Student: The target is a DRBM domain-containing protein from Omphalotaceae, possibly a single domain of it: MNPILPSPLISTISLSMDEFVHALNNLAQSRHLTVYYSDTHTGTQHAGVWLSIVYINGVEHGRGTGTSRKDAHAAAAKEALRVLELV

The starting antibody Fv, numbered sequentially along each chain, is: VH: QVQLKQSGPGLVQPSQSLSITCTVSGFSFTDERFHWVRQSPGKGLEWLGVINYKGRKSYNTPFTSRLSINKDNSKSQVFFKMNSLQSNDTAIYYCARQKSIIDLYIEYWGQGTLVTVSA VL: DILLTQSPVILSVSPGERVSFSCRASQSVSSKLHWYQQRTNGSPRLLIKYATQSADGIPSRFSGSGSGTDFTLSINSVESEDIADYYCQQSNSYPWTFGAGTKLELK

Predicted structure:
């Protein structure tokens, strides 16, 4: 039985990455879009990676990876905004 | 049905400018975008740039110094201007519509404008 | 820039045959790959958006598959009106880029 590790490393990227998630959420709200993230984790607890895929109205617009789910979310949102070119 | 009608063909002398007007009919969306794409024997289909509803533009890097895309929403017109044409700019030039910000594809194409740059 | 490589250059088939067009991207475009038909003297016409989704008014004999870097357009029973050039296009990043095309002709 593997213990659940605490999530100690949220802070370093979260400020910049929170900006991308908020920007995508604001766009979705203003345009009545549905935004959904699919998150998966692979690897060991010490060397694992999160993959997040963001869908807008059911279509993939970005994906990203990170050492935390939150960082992977932000990376996916950043990619979606870059693809849409509206930031 | 949306239609994009382009101004007629042009014969251009080297170093002169090209102007094309694209007139849009049919339903309009407030987050639509208009792209310009050209088609030539040497480079095939080549994306030139885009303008959004608010007039923000992005150009393909080789064209940034000589390309100007503008629009007039009240007339449903999109304008293409390119300066300093040379013989390798001979192509069919298309205006093209992207329906909305999230539809990352070209929904409709104009009929094309053949532009010939004399040697 | 993302390079799209289409193969083969020319497809020669008999009416009623199944045909497939290949498009490979130099890096992942996820599902942001679209297919256009261009008949002689015509403008490009959207066939398939986002790799697999039929555009409005496109006959059901056209289908698309793939994601990432490897994509396929198929016609399950070729008709004479399908004689055209076929192009793939990616919208994952600017500049948007097109493949060089595959010409479909009848034997």
């Amino acid at each position: 039985m593997n213990p659940i590790l605490p999530s100690p490393l949220i802070s370093t990227i979260s400020l910049s990455m929170d900006e991308f998630v908020h920007a995508l959420n604001n766009l979705a709200q203003s345009r009545h879009l549905t935004v959904y993230y699919s998150d998966t984790h692979t690897g060991t607890q010490h060397a694992g990676v999160w993959l997040s895929i963001v869908y807008i109205n059911g279509v993939e617009h970005g994906r990203g990876t990170g050492t935390s789910r939150k960082d992977a979310h932000a990376a996916a949102a950043k990619e979606a905004l870059r693809v849409l070119e509206l930031v | 049905q949306v239609q994009l009608k382009q101004s007629g063909p042009g014969l251009v002398q080297p170093s002169q400018s090209l102007s094309i007007t694209c007139t849009v009919s049919g339903f309009s969306f407030t987050d639509e975008r208009f792209h310009w794409v050209r088609q030539s024997p040497g480079k095939g289909l080549e994306w030139l740039g885009v303008i959004n509803y608010k007039g923000r533009k992005s150009y393909n890097t080789p064209f940034t110094s000589r390309l100007s895309i503008n629009k007039d929403n009240s007339k449903s017109q999109v304008f293409f201007k390119m300066n300093s044409l040379q013989s390798n700019d001979t192509a069919i030039y298309y205006c093209a519509r992207q329906k909305s910000i999230i539809d990352l594809y070209i929904e409709y194409w104009g009929q094309g404008t053949l532009v010939t740059v004399s040697a | 820039d993302i390079l799209l490589t289409q193969s083969p250059v020319i497809l020669s088939v008999s009416p009623g045959e199944r045909v497939s067009f290949s498009c490979r991207a130099s890096q992942s475009v996820s599902s942001k790959l679209h297919w256009y038909q261009q008949r002689t003297n015509g403008s490009p016409r959207l066939l398939i958006k986002y790799a697999t989704q039929s555009a409005d008014g496109i006959p059901s004999r056209f289908s698309g598959s793939g994601s990432g870097t490897d994509f396929t357009l198929s016609i399950n029973s070729v008709e004479s009106e399908d004689i055209a050039d076929y192009y793939c296009q990616q919208s994952n990043s600017y500049p948007w880029t097109f493949g060089a095309g595959t010409k479909l002709e009848l034997k």

Tutor: Nothing here has been made or tested, so all structures and effects on binding are predictions.

Student: What does VH Ile102Leu do?

Tutor: Predicted affinity decreases. In CDR-H3, Ile102 rests against target Leu33 and Leu84, and its backbone hydrogen-bonds to target His61. The leucine mutant cannot be placed reliably on the target. Both side chains are hydrophobic and equal in size, so the position of the branch may matter. The starting design remains our template.

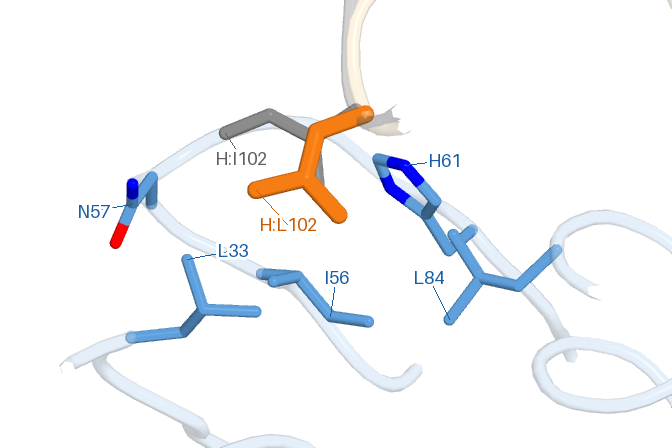
VH Ile102Leu near target Leu33, His61 and Leu84, with the old side chain gray, the new one orange and the target's residues blue. These views use one predicted model apiece and draw its polar contacts as dashes; the description keeps to bonds found in a majority of the models.

Student: And next door, VH Ile101Ala?

Tutor: This is disfavored by the calculation. Ile101 lies against target Leu27, and with alanine no dependable binding arrangement emerges. A lone methyl group probably covers too little of that hydrophobic surface.

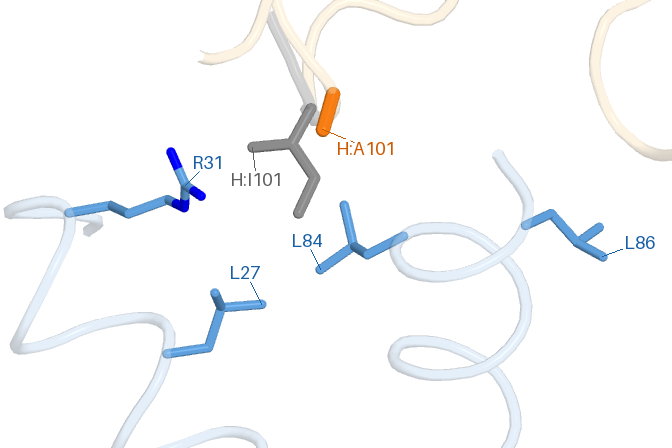
VH Ile101Ala beside target Leu27, Arg31, Leu84 and Leu86.

Student: How about VL Ser91Asn, in CDR-L3?

Tutor: The predicted effect is negative. Ser91 only grazes target Val83, yet the mutant's position on the target becomes uncertain. A larger side chain might disturb the loop, but so faint a contact does not explain the result.

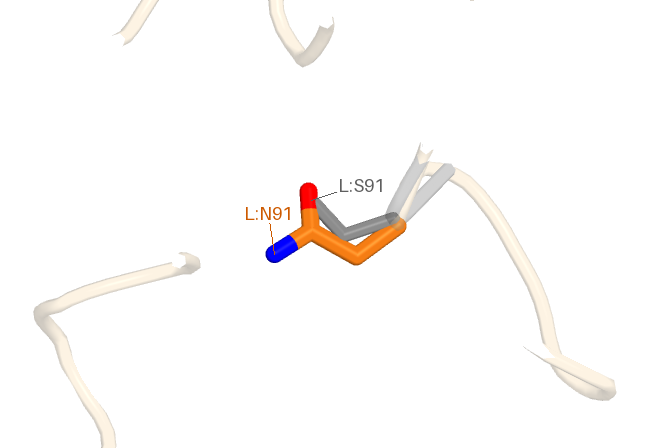
VL Ser91Asn, with the mutant laid onto the earlier design's pose and no target residue close enough to draw.

Student: What happens with VH Asn52Ile?

Tutor: Predicted affinity is lower. Asn52, in CDR-H2, has no persistent contact with the target, and the isoleucine mutant yields no trustworthy complex. The contacts offer no reason, though an effect on loop shape is possible.

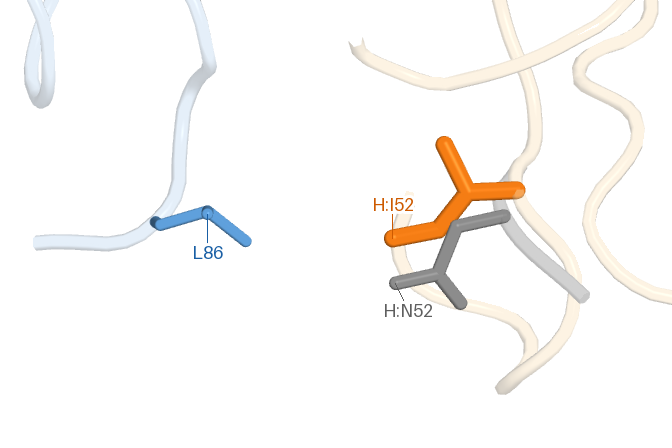
VH Asn52Ile near target Leu86.

Student: What about VL Lys32His?

Tutor: The modelled interface improves, and this mutant becomes the template. Lys32, in CDR-L1, lies against target His61 and Val83. Histidine gives up the Val83 contact, keeps His61 and adds a hydrogen bond to the backbone of target Glu60. Its compact polar ring seems suited to this strand, where it can pack and hydrogen-bond at once.

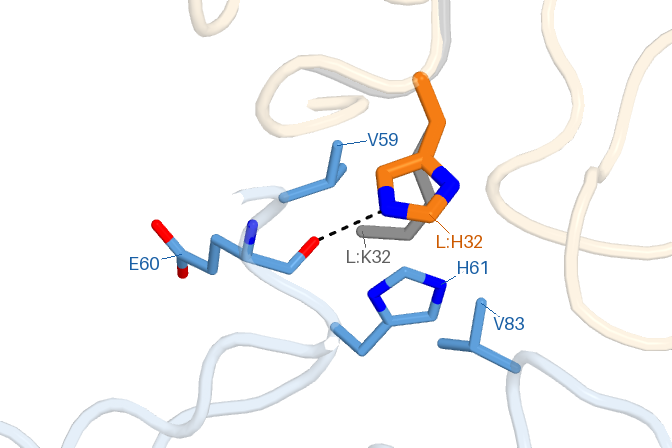
VL Lys32His beside target Val59, Glu60, His61 and Val83, with the old binder laid onto the new pose.

Student: Suppose that ring changes again, with VL His32Phe?

Tutor: Predicted affinity drops. Phenylalanine touches target His61 and Val83 but cannot make the hydrogen bond to Glu60. Elsewhere, VH Ile101 picks up target Leu86 while VH Ile102 loses target Leu84. Aromatic packing alone is apparently not enough, so His32 stays.

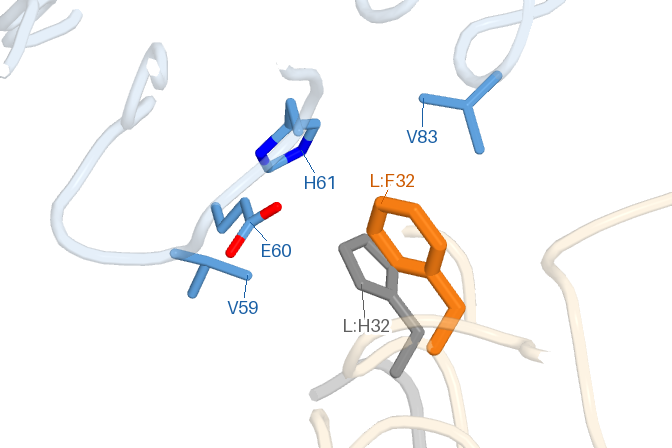
VL His32Phe among target Val59, Glu60, His61 and Val83.

Student: How does VH Arg33Met fare?

Tutor: The calculation disfavors it. Arg33, in CDR-H1, hydrogen-bonds to the backbone of target Leu84 at the end of a helix, where exposed carbonyls make good partners for arginine. Methionine trades that bond for packing against target Val87. VL Ser30 gains a hydrogen bond to target Glu60 and VL His32 reaches target Val83, but these evidently do not compensate.

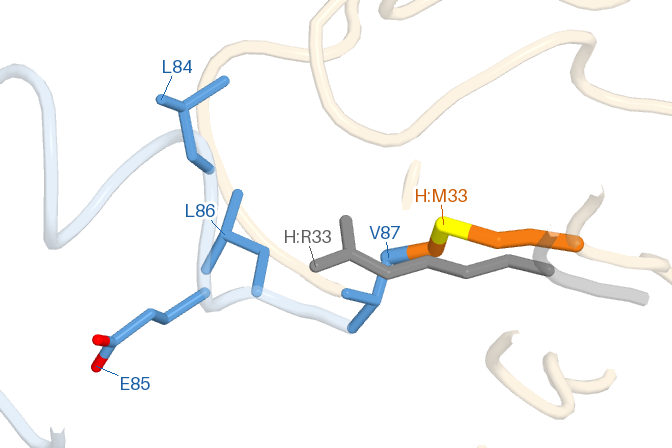
VH Arg33Met beside target Leu84, Glu85, Leu86 and Val87.

Student: And VH Arg56Trp?

Tutor: The modelled interface deteriorates. In the template, this CDR-H2 arginine touches target Pro8 and holds target Glu85 through both a salt bridge and a hydrogen bond to its backbone. Tryptophan keeps no lasting contact. Reach and positive charge seem more useful than bulk beside this acidic residue.

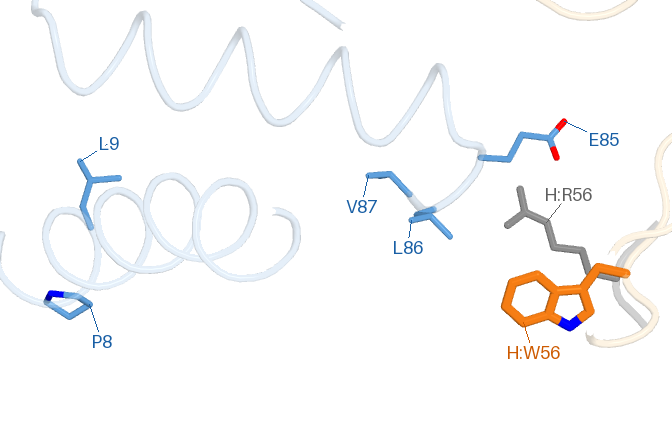
VH Arg56Trp near target Pro8, Glu85 and Val87.

Student: What comes of VH Asp31Tyr?

Tutor: Predicted affinity is lower. Asp31, in CDR-H1, forms a salt bridge with target Arg31. Tyrosine still lies against that arginine, but losing the charge pairing probably costs more than the ring supplies.

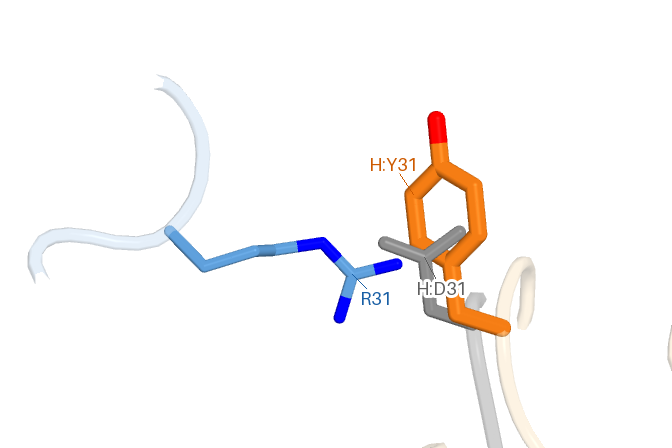
VH Asp31Tyr next to target Arg31.

Student: What does VH Ile101Val give?

Tutor: Predicted affinity is about the same. In the current template Ile101 leans on target Arg31; valine does too, and also touches target Leu86. Unlike alanine, it remains a branched hydrophobic residue, which may be all this position needs. The template keeps isoleucine.

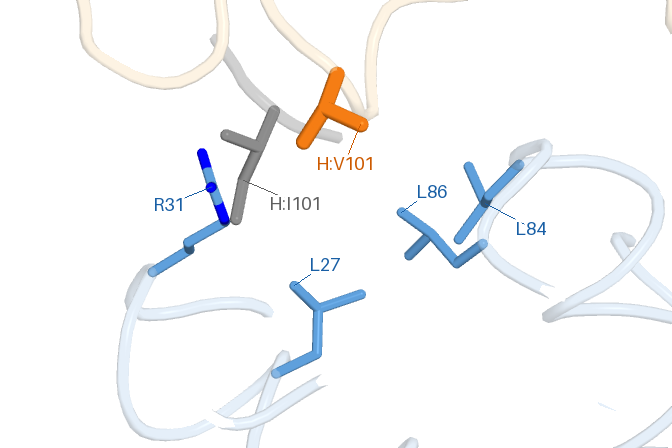
VH Ile101Val among target Leu27, Arg31, Leu84 and Leu86.

Student: And VL Tyr94Leu?

Tutor: The predicted effect is positive, so Leu94 joins His32 in the template. At this CDR-L3 position, both tyrosine and leucine rest against target Glu85. The smaller aliphatic side chain may fit more comfortably along the glutamate's carbons, but the contacts themselves do not explain the gain.

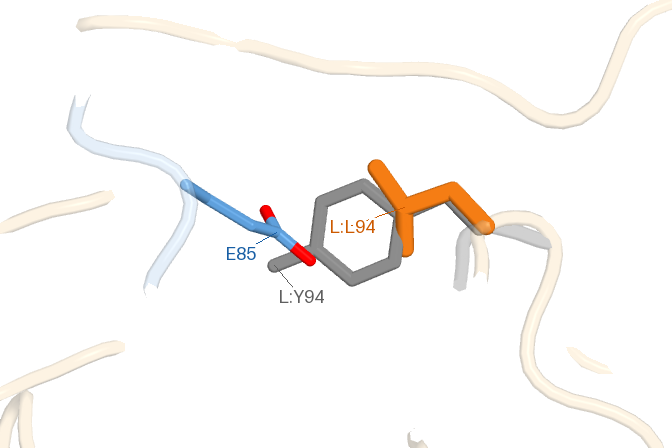
VL Tyr94Leu beside target Glu85, with the old binder laid onto the new pose.

Student: What about VH Ile101Glu?

Tutor: Predicted affinity decreases. Glutamate keeps isoleucine's packing against target Arg31 and adds a salt bridge to it, but the binder shifts. VH Arg33 loses its hydrogen bond to the target Leu84 backbone, and VL Leu94 leaves target Glu85. In exchange, VH Arg33 and Val50 touch target Val87, and the VH Ile102 backbone regains a bond to target His61 that the template lacks. The salt bridge seems to come at the expense of the overall fit.

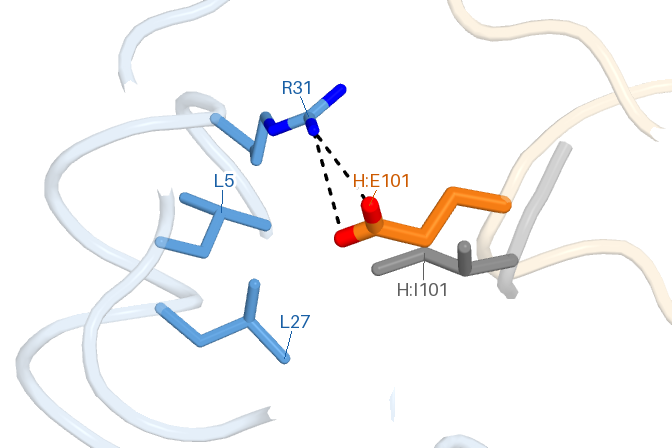
VH Ile101Glu near target Leu5, Leu27 and Arg31.

Student: How does VL Ser30Arg turn out?

Tutor: The predicted effect is neutral, and the template keeps serine. Ser30, in CDR-L1, just brushes target Glu60. Arginine packs against target Glu60, His61 and Glu79 and forms salt bridges with both glutamates, while VL His32 gains target Val59. However, it also sits near positively charged target Arg82. That repulsion, plus the cost of stripping water from charged groups, may cancel the benefit.

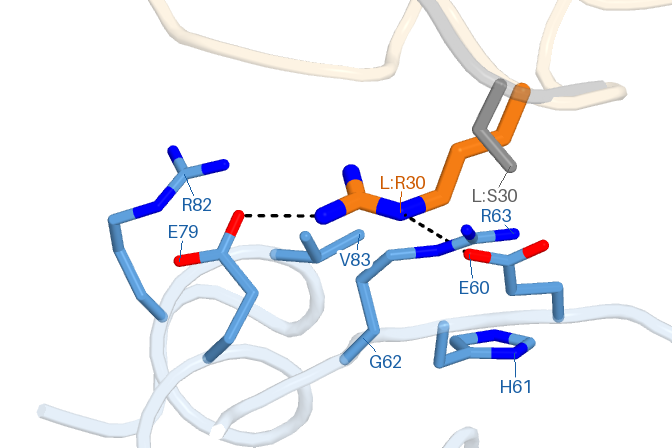
VL Ser30Arg among target Glu60, His61, Glu79 and Arg82.

Student: And VL Ser93Asn?

Tutor: Predicted affinity is essentially unchanged. Either small polar residue at this CDR-L3 position only skims target Arg82, so there seems little to gain or lose. Serine stays.

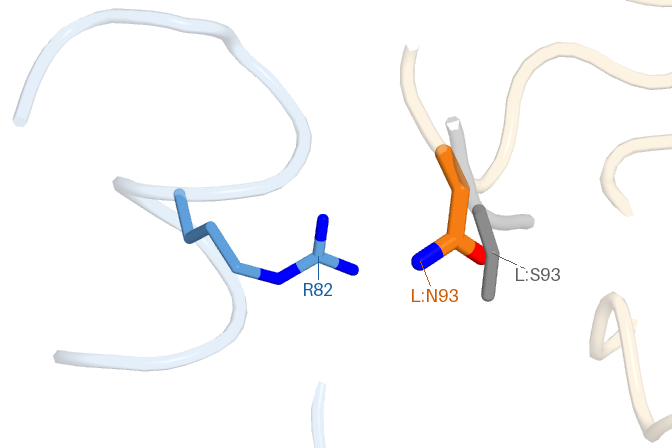
VL Ser93Asn near target Arg82.

Student: What happens with VH Leu104Phe?

Tutor: The modelled interface deteriorates sharply. Leu104, in CDR-H3, nestles against target Val83 and Leu84, and with phenylalanine the complex has no convincing arrangement. The larger, rigid ring probably cannot fit against this stretch of helix.

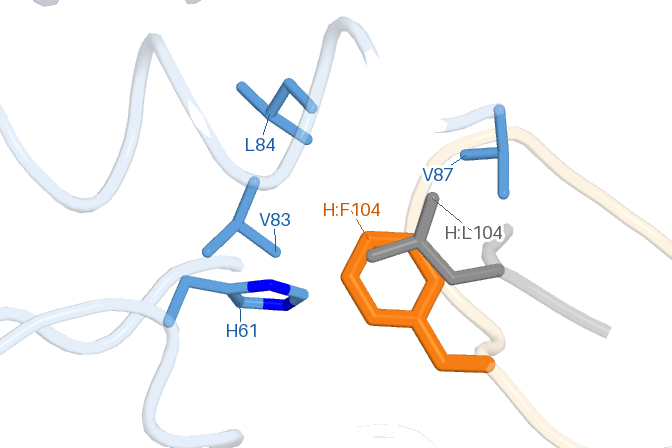
VH Leu104Phe beside target His61, Val83, Leu84 and Val87.

Student: How about VH Thr30Asn?

Tutor: The calculation shows no real preference. Neither residue at this CDR-H1 position makes sustained contact with the target, and the template is unchanged.

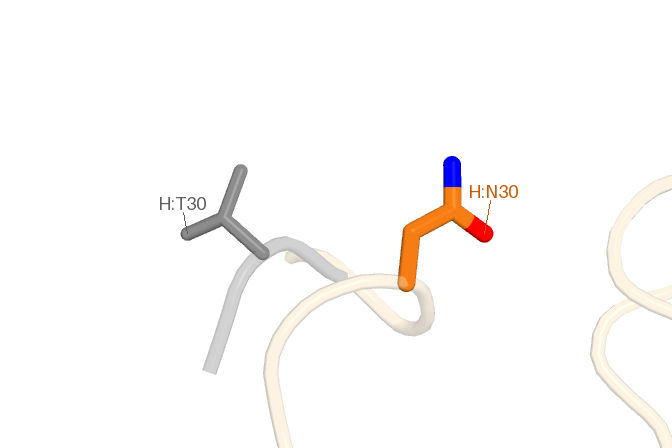
VH Thr30Asn, with the old binder laid onto the new pose and no target residue close enough to draw.

Student: What does VL His32Met do?

Tutor: Predicted affinity is far lower. Methionine lies against target His61 and Val83 but loses the hydrogen bond to the Glu60 backbone, even as the VH Ile102 backbone recovers its bond to His61. Lysine, phenylalanine and methionine share those packing partners, and all trail histidine, which points to its hydrogen bond as the advantage. The contacts do not show why methionine fares especially badly.

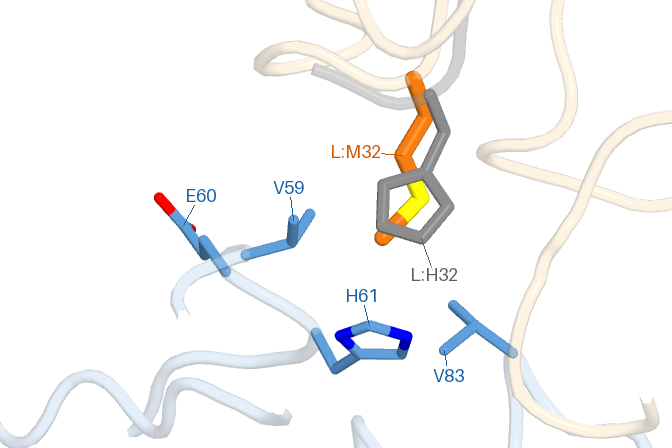
VL His32Met among target Val59, Glu60, His61 and Val83.

Student: And VL Asn92Phe?

Tutor: It is favored by the calculation and enters the template. Asn92, in CDR-L3, hydrogen-bonds to target Arg82 through its own backbone, so the bond can survive a change of side chain. Phenylalanine keeps it and adds packing against target Val83. Covering that hydrophobic surface without giving up a polar contact plausibly explains the gain.

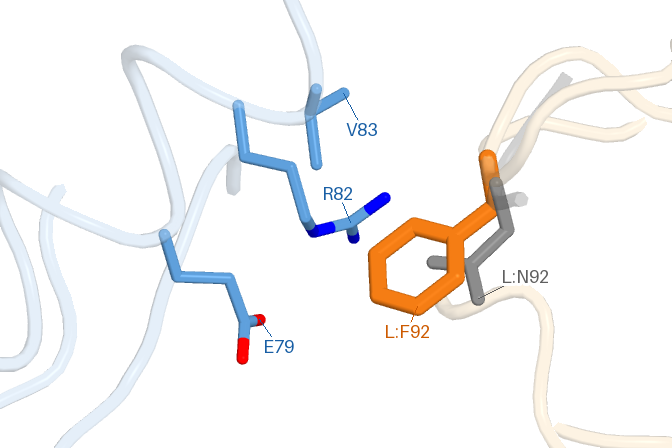
VL Asn92Phe beside target Glu79, Arg82 and Val83.

Student: Which design is best overall?

Tutor: The one carrying VL Lys32His + Asn92Phe + Tyr94Leu, with VH unchanged. Its predicted affinity is much higher than at the start, although confidence in the modelled interface is only moderate. Its sequence is: VH: QVQLKQSGPGLVQPSQSLSITCTVSGFSFTDERFHWVRQSPGKGLEWLGVINYKGRKSYNTPFTSRLSINKDNSKSQVFFKMNSLQSNDTAIYYCARQKSIIDLYIEYWGQGTLVTVSA VL: DILLTQSPVILSVSPGERVSFSCRASQSVSSHLHWYQQRTNGSPRLLIKYATQSADGIPSRFSGSGSGTDFTLSINSVESEDIADYYCQQSFSLPWTFGAGTKLELK

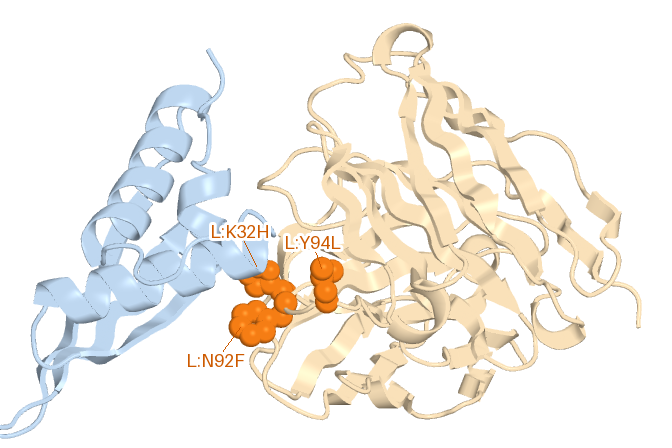
The whole final complex, with the target pale blue, the binder pale orange and the side chains that differ from the start as orange spheres.

Student: So what does this target want from a binder?

Tutor: The predictions favor closely fitted aliphatic side chains in CDR-H3: isoleucine or valine at VH 101 near target Leu27 and Arg31, isoleucine at VH 102 against target Leu33 and Leu84, and leucine at VH 104 against target Val83 and Leu84. VL extends the packing with Phe92 on target Val83 and Leu94 on target Glu85. VL Tyr50 also covers target Val59, though it was never varied.

Around that packing, they favor hydrogen bonds to the target's backbone: VL His32 to Glu60, VH Arg33 to Leu84 and VH Arg56 to Glu85. Aspartate is also preferred over tyrosine at VH 31, although its salt bridge with target Arg31 is not among the final design's contacts.

They disfavor replacing these polar residues with hydrophobic ones, as well as alanine or glutamate at VH 101, leucine at VH 102 and phenylalanine at VH 104. VH Asn52 and VL Ser91 seem best kept despite having little direct contact. Added salt bridges bring no predicted gain at VH 101 or VL 30, whereas a better fit that preserves the existing hydrogen bonds appears to pay.